# Edits to a minibinder against coproporphyrinogen III oxidase

The target was coproporphyrinogen III oxidase from Bacillaceae.

Target sequence: MALEHEFYLVRDILQMDGIMHIKEKTILILDSVIIDDDLILYISDSLKWLPSKLVNFQGMSDYTGIAYYGITLFDQQSAPLLYRIFCGWRDLFLNAPSKLELTGSYIFPDEMDDMGEYEKLVFKKEDVLRQFEKMITLAEYLANGNCYIYHIGI

Starting binder sequence: DSNLEAFIEFLERRSDERIAKFLRDNDDPIEALREMAEELFGVDISDEEVRSILVDLAKKAAERGDERLVRQILRVV

In silico complex, binder last:
Amino acid sequence: MALEHEFYLVRDILQMDGIMHIKEKTILILDSVIIDDDLILYISDSLKWLPSKLVNFQGMSDYTGIAYYGITLFDQQSAPLLYRIFCGWRDLFLNAPSKLELTGSYIFPDEMDDMGEYEKLVFKKEDVLRQFEKMITLAEYLANGNCYIYHIGI
Amino acid sequence: DSNLEAFIEFLERRSDERIAKFLRDNDDPIEALREMAEELFGVDISDEEVRSILVDLAKKAAERGDERLVRQILRVV
Repeated sequence: MALEHEFYLVRDILQMDGIMHIKEKTILILDSVIIDDDLILYISDSLKWLPSKLVNFQGMSDYTGIAYYGITLFDQQSAPLLYRIFCGWRDLFLNAPSKLELTGSYIFPDEMDDMGEYEKLVFKKEDVLRQFEKMITLAEYLANGNCYIYHIGI
Repeated sequence: DSNLEAFIEFLERRSDERIAKFLRDNDDPIEALREMAEELFGVDISDEEVRSILVDLAKKAAERGDERLVRQILRVV
């Protein structure tokens, strides 16, 4: 079962309770995208460049990139780089074969195994492009300044 | 405490795979969960409280038949 990162485009800043239950509050969601965790990890160094906000019980604090296990807010300040990063990856993957094979993280597939290996990641190119193109669309909305993107990590 | 209840709900809403990934990724999951509770929810909880939350998660995983997650949790608590 694949792990996923959820990105929700919303009009207004939400209370923590609203964020935690956003799937039940679909009227708040203007648009959304789900991106596979393996893809987030694959591109993660570039995501570290994004200006963002860490969301917590007191509100928000300045951050960069995503909170892998937490909640991240992107706003209009984030939009130019969010757009360019995902356009860059989309454009790169357009050149790939339809069966996209990537080298993932170093893992220990058996917890008793003292030797690890690099994970083989296999995607349909069209699925990756669809995910990235949707994020590009969300970044375009974000640039207009009347909305926000909440990232919910794993 | 309503913030503690919110933290517990936050964990309970996570899928078994998300919990499993967290446990694998962190050398000290008890410490990592205490830090998460403080950082995201402003709750200062003890190691024993974290272990109790994990035991409850393991009980729920057992009810769903997720024996792998149960074993992963029990190794940490």

All structures and binding outcomes described here were computational estimates, and none was measured.

## Design 1: A6V and D25E

In the starting binder, A6 in helix 1 grazed target M20, while D25 in helix 2 lay against target Y69 and hydrogen-bonded to it. Together, A6V and D25E were predicted to be deleterious and were not kept. V6 rested on target M20 and F57, but E25 lacked the hydrogen bond, and binder F41 lost contact with target M20. These losses may have outweighed the new packing.

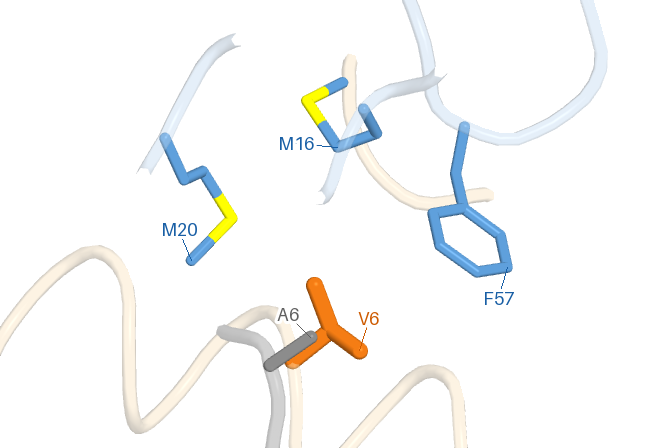
A6V with target M16, M20 and F57, showing the old side chain in gray, the new one in orange and target residues in blue. Dashes in these pictures mark polar contacts in a single prediction; the text follows the consensus of the predictions, so the two can differ.

## Design 2: A6L

A6L alone enlarged the alanine that grazed target M20. The predicted effect was positive, making this the best design so far. L6 packed against target M20, and binder F41 gained contact with target M16. Fuller burial of these methionines probably outweighed a new approach of like charges, binder E9 and target D17.

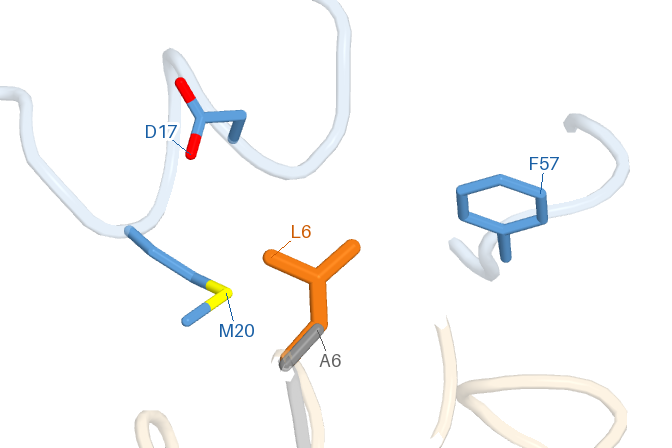
A6L with target D17, M20 and F57.

## Design 3: M36R and F41K

M36R and F41K altered binder helix 3, where M36 contacted target Y69 and F41 covered target M16 and M20. The pair was expected to reduce affinity greatly and was discarded. The binder could not be placed reliably on the target. Charged groups probably suited these nonpolar contacts poorly, although neither edit was tested alone.

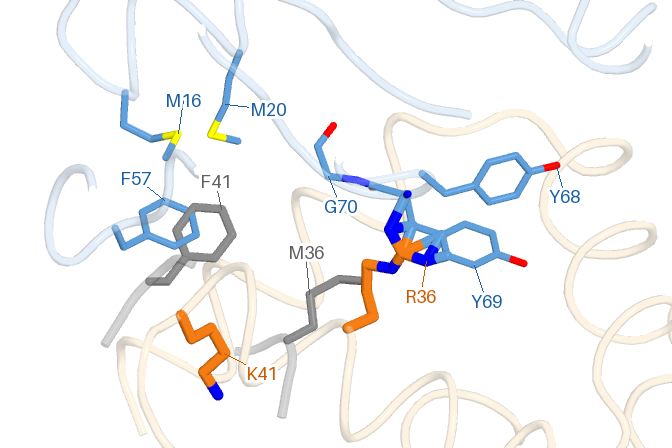
F41K and M36R with target M16, M20, F57, Y68, Y69 and G70.

## Design 4: F41Y

F41Y added a hydroxyl to the binder ring covering target M16 and M20. Its predicted effect was strongly negative, so F41 stayed. Y41 only brushed target M20 and F57, and binder F10 lost its packing against target M20 and I71. The hydroxyl may have been too polar or bulky for this hydrophobic cluster.

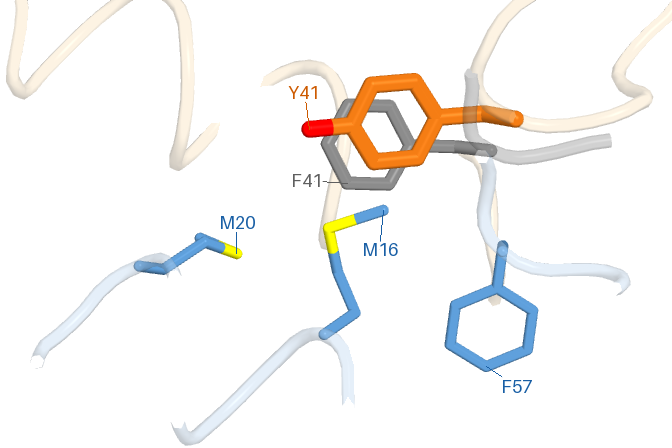
F41Y with target M16, M20 and F57.

## Design 5: E17D

E17D shortened an acidic residue in binder helix 2 that lay against target M1 and L3. It was predicted to be neutral and was not adopted. D17 touched only target M1, suggesting that its predecessor's contact with target L3 contributed little.

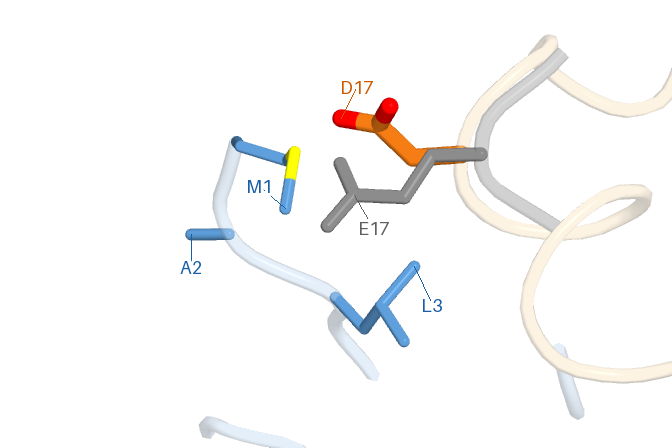
E17D with target M1, A2 and L3.

## Design 6: N3D

N3D placed a negative charge in binder helix 1, where N3 lightly touched target F57. Affinity was expected to stay about the same, and N3 was retained. D3 had no persistent target contact, but the original one was probably too slight to be missed.

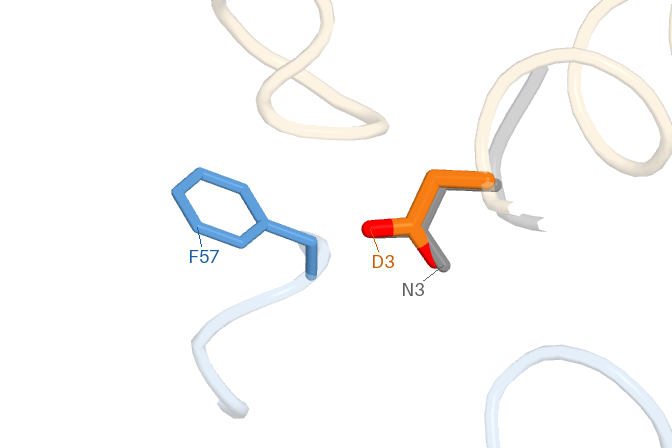
N3D beside target F57.

## Design 7: F10Y

Binder F10 in helix 1 sat against target M20 and I71. F10Y had essentially no predicted effect and was not carried forward. Y10 kept the contact with target M20 and exchanged I71 for a hydrogen bond to the target Y69 backbone. Binder R14 lost its own bond to that backbone and its packing on target I154, so gains and losses may have cancelled.

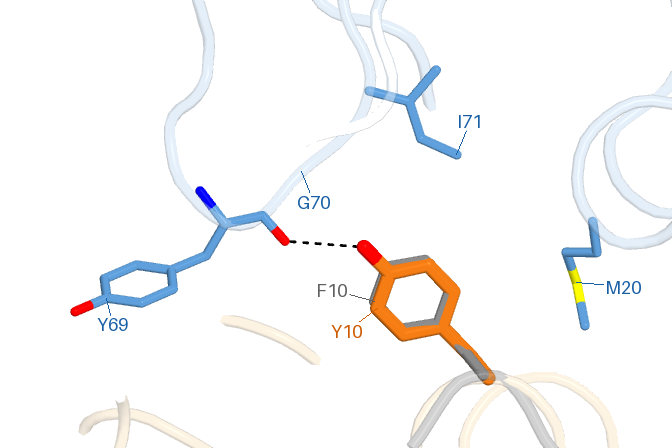
F10Y with target M20, Y69, G70 and I71.

## Design 8: L40E

L40E changed a residue in binder helix 3 whose backbone hydrogen-bonded to that of target F57. The edit was predicted to be highly deleterious and was rejected. The backbone bond survived, but binder E39 lost contact with target L54, as did binder F41 with target M16 and M20. A carboxylate here probably unsettled the adjacent nonpolar packing.

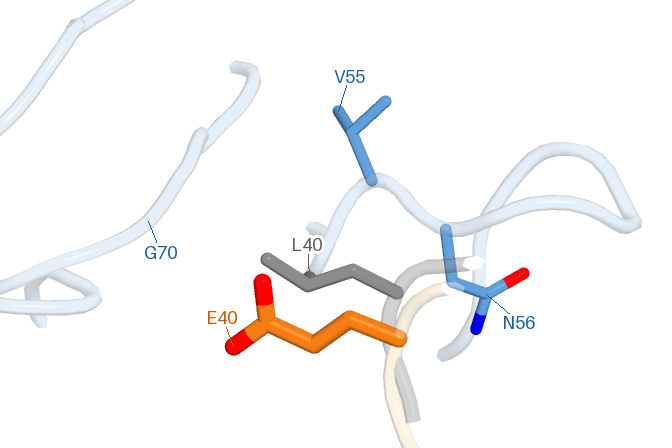
L40E with target V55, N56 and G70.

## Design 9: N26Y

N26Y put an aromatic ring at a binder loop position that skimmed target Y69. The predicted effect was neutral, leaving the A6L variant as the best design so far. Y26 packed against target Y69, and binder K21 against target Y68. The added contacts did not explain the unchanged outcome.

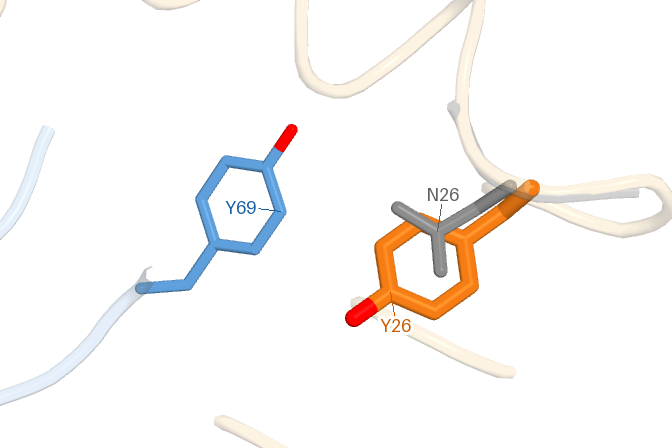
N26Y beside target Y69.

## Design 10: R14T

Binder loop residue R14 hydrogen-bonded to the backbone of target Y69 and I154 and also leaned on I154. R14T was expected to reduce affinity sharply and was dropped. No reliable bound arrangement emerged. Threonine presumably lacked the reach and the hydrogen-bond donors that arginine offered the target backbone.

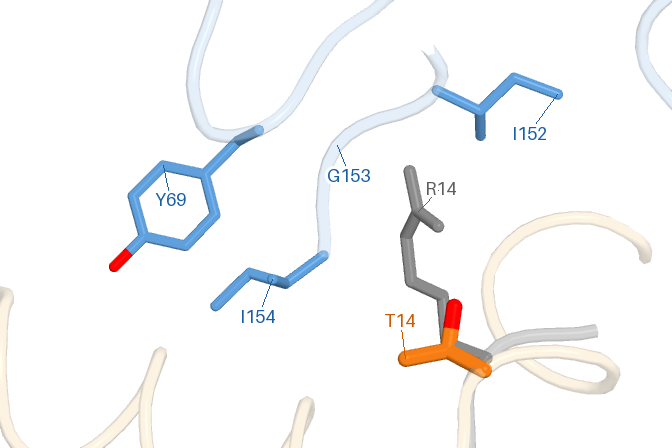
R14T with target Y69, I152, G153 and I154.

## Design 11: R18L and K21H

R18L and K21H replaced basic residues in binder helix 2, both resting on target L3 and I154. R18 also formed a salt bridge with target E6 and hydrogen bonds to the backbone of target E4 and G153. The predicted effect was strongly negative, and neither edit was kept. The binder's placement became uncertain. Leucine's inability to make those polar contacts was a plausible cause, though K21H may have contributed.

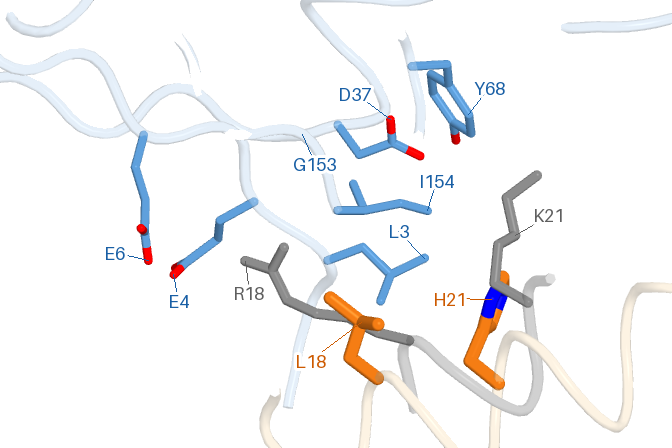
R18L and K21H with target L3, E4, E6, D37, Y68, G153 and I154.

## Design 12: F22Y

F22Y added a hydroxyl to the ring in binder helix 2 that met target Y69. This was predicted to be deleterious, and F22 remained. Y22 still met target Y69, and binder K21 gained contact with target Y68, but binder E39 and F41 parted from target L54 and M20, respectively. Accommodating the hydroxyl may have shifted helix 3.

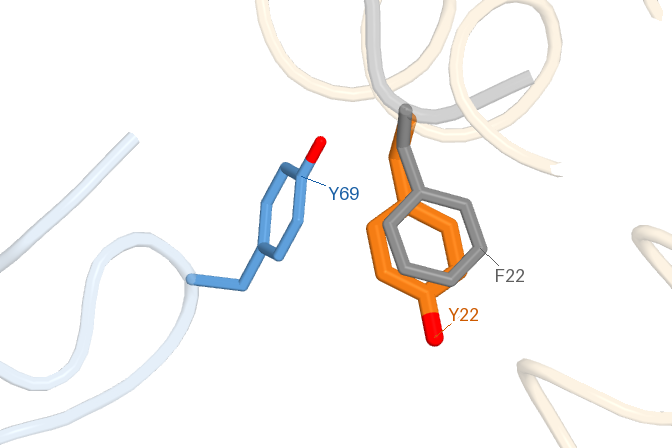
F22Y beside target Y69.

## Design 13: N3R and R18K

N3R lengthened the binder residue grazing target F57, while R18K changed the one engaging target L3, E4, E6, G153 and I154. The combination was expected to enhance affinity, and both edits joined A6L in the best design so far. R3 lay against target F57, and binder K21 hydrogen-bonded to target Y68. K18 kept the packing on target L3 and I154 without arginine's polar contacts. A long cationic side chain against an aromatic ring could explain the gain, but the edits were not separated.

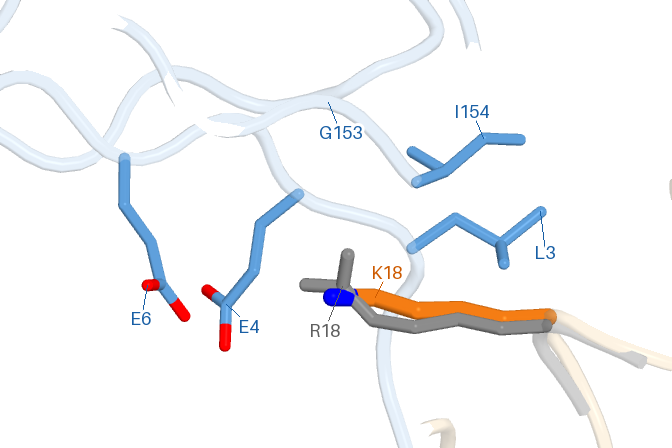
R18K with target L3, E4, E6, G153 and I154.

## Design 14: N26H and M36L

N26H and M36L both bordered target Y69, which binder N26 skimmed from the loop and binder M36 packed against from helix 3. They were predicted to be beneficial together and were added to the best design so far. H26 now packed against target Y69, whereas L36 only brushed it. Binder K18 gained a salt bridge with target E6 and hydrogen bonds to the backbone of target E4 and G153. The pair may have seated the binder better, with each edit's share unresolved.

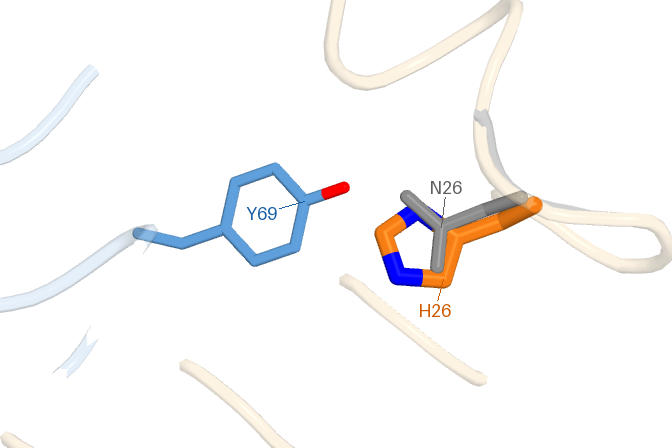
N26H beside target Y69.

## Design 15: H26V

H26V replaced the binder's loop histidine on target Y69 with a branched aliphatic residue. The predicted effect was negative, so H26 was retained. V26 still contacted target Y69, but binder D25 lost its packing and hydrogen bond there. That loss probably outweighed a new salt bridge between binder K21 and target D37.

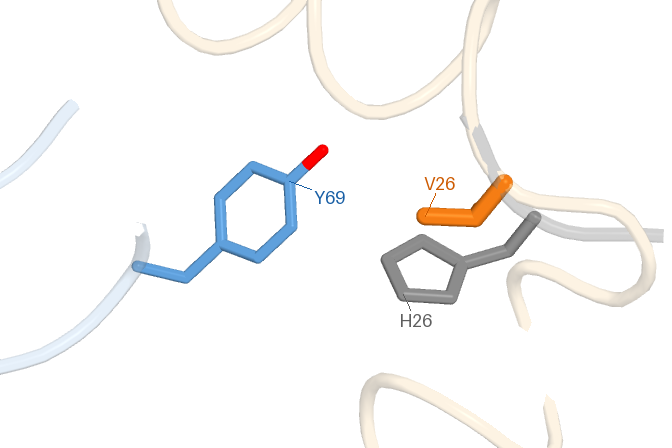
H26V beside target Y69.

## Design 16: R14M and H26N

By this stage binder R14 hydrogen-bonded to the backbone of target Y69, G153 and I154, and binder H26 rested on target Y69. R14M with the reversion H26N was predicted to be severely deleterious and was set aside. M14 only grazed target I154, N26 only grazed target Y69, and binder K18 lost its polar contacts. Given the R14T result, removal of arginine's hydrogen bonds was a likely contributor, although H26N could also have mattered.

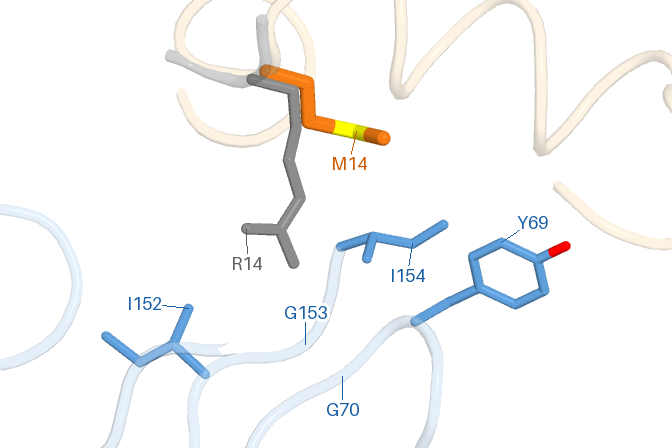
R14M with target Y69, G70, I152, G153 and I154.

## Design 17: R3Q and H26D

R3Q and H26D changed the binder residues lying against target F57 and Y69, respectively. The pair was expected to reduce affinity substantially and was not kept. Q3 still reached target F57, but D26 made no lasting contact. Binder D25 disengaged from target Y69, and binder K18 lost its salt bridge with target E6. Adjacent acids at binder positions 25 and 26 may have disturbed the loop, though the lost charge at position 3 was another possible cause.

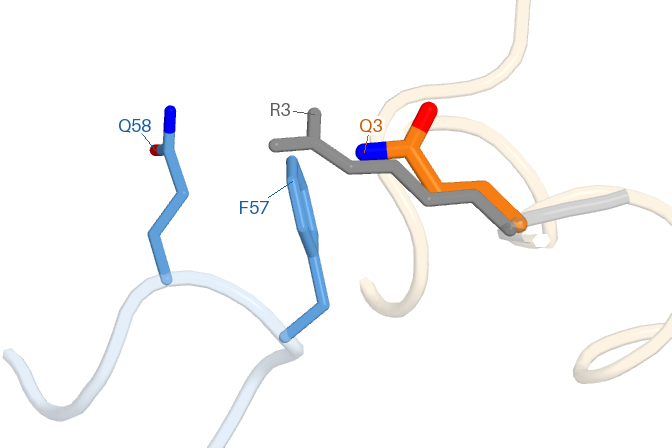
R3Q with target F57 and Q58.

## Final design: N3R, A6L, R18K, N26H and M36L

Design 14 was the best overall. Its combined edits were expected to enhance affinity greatly over the starting binder, and its interface was modelled with confidence.

Final binder sequence: DSRLELFIEFLERRSDEKIAKFLRDHDDPIEALRELAEELFGVDISDEEVRSILVDLAKKAAERGDERLVRQILRVV

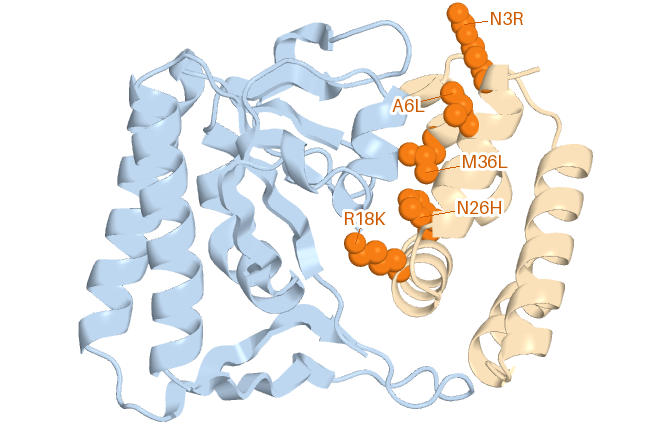
The final complex, with the target in pale blue, the binder in pale orange and side chains that differ from the start as orange spheres.

The predictions favored nonpolar binder side chains, L6, F10, L40 and F41, around target M16, M20, F57, G70 and I71, with binder R3 also lying on target F57. Nearby, binder E9 hydrogen-bonded to target H21 and binder R13 paired with target E24, though neither was varied.

Around the target's termini, the predictions favored long basic side chains: arginine at binder position 14 to reach the backbone of target Y69, G153 and I154, and lysine or arginine at position 18 to pair with target E6. Target Y69 was best served by binder F22, a hydrogen-bonding D25, and H26, which entered together with L36.

The models argued against glutamate at binder position 40, tyrosine at 22 or 41, threonine at 14 and valine at 26. Paired edits, with less certain attribution, also argued against charges at 36 and 41, nonpolar residues at 14 and 18, and aspartate at 26. Added contacts alone were not enough: the favored designs also preserved the packing of binder F41 on target M20 and the hydrogen bond from binder D25 to target Y69.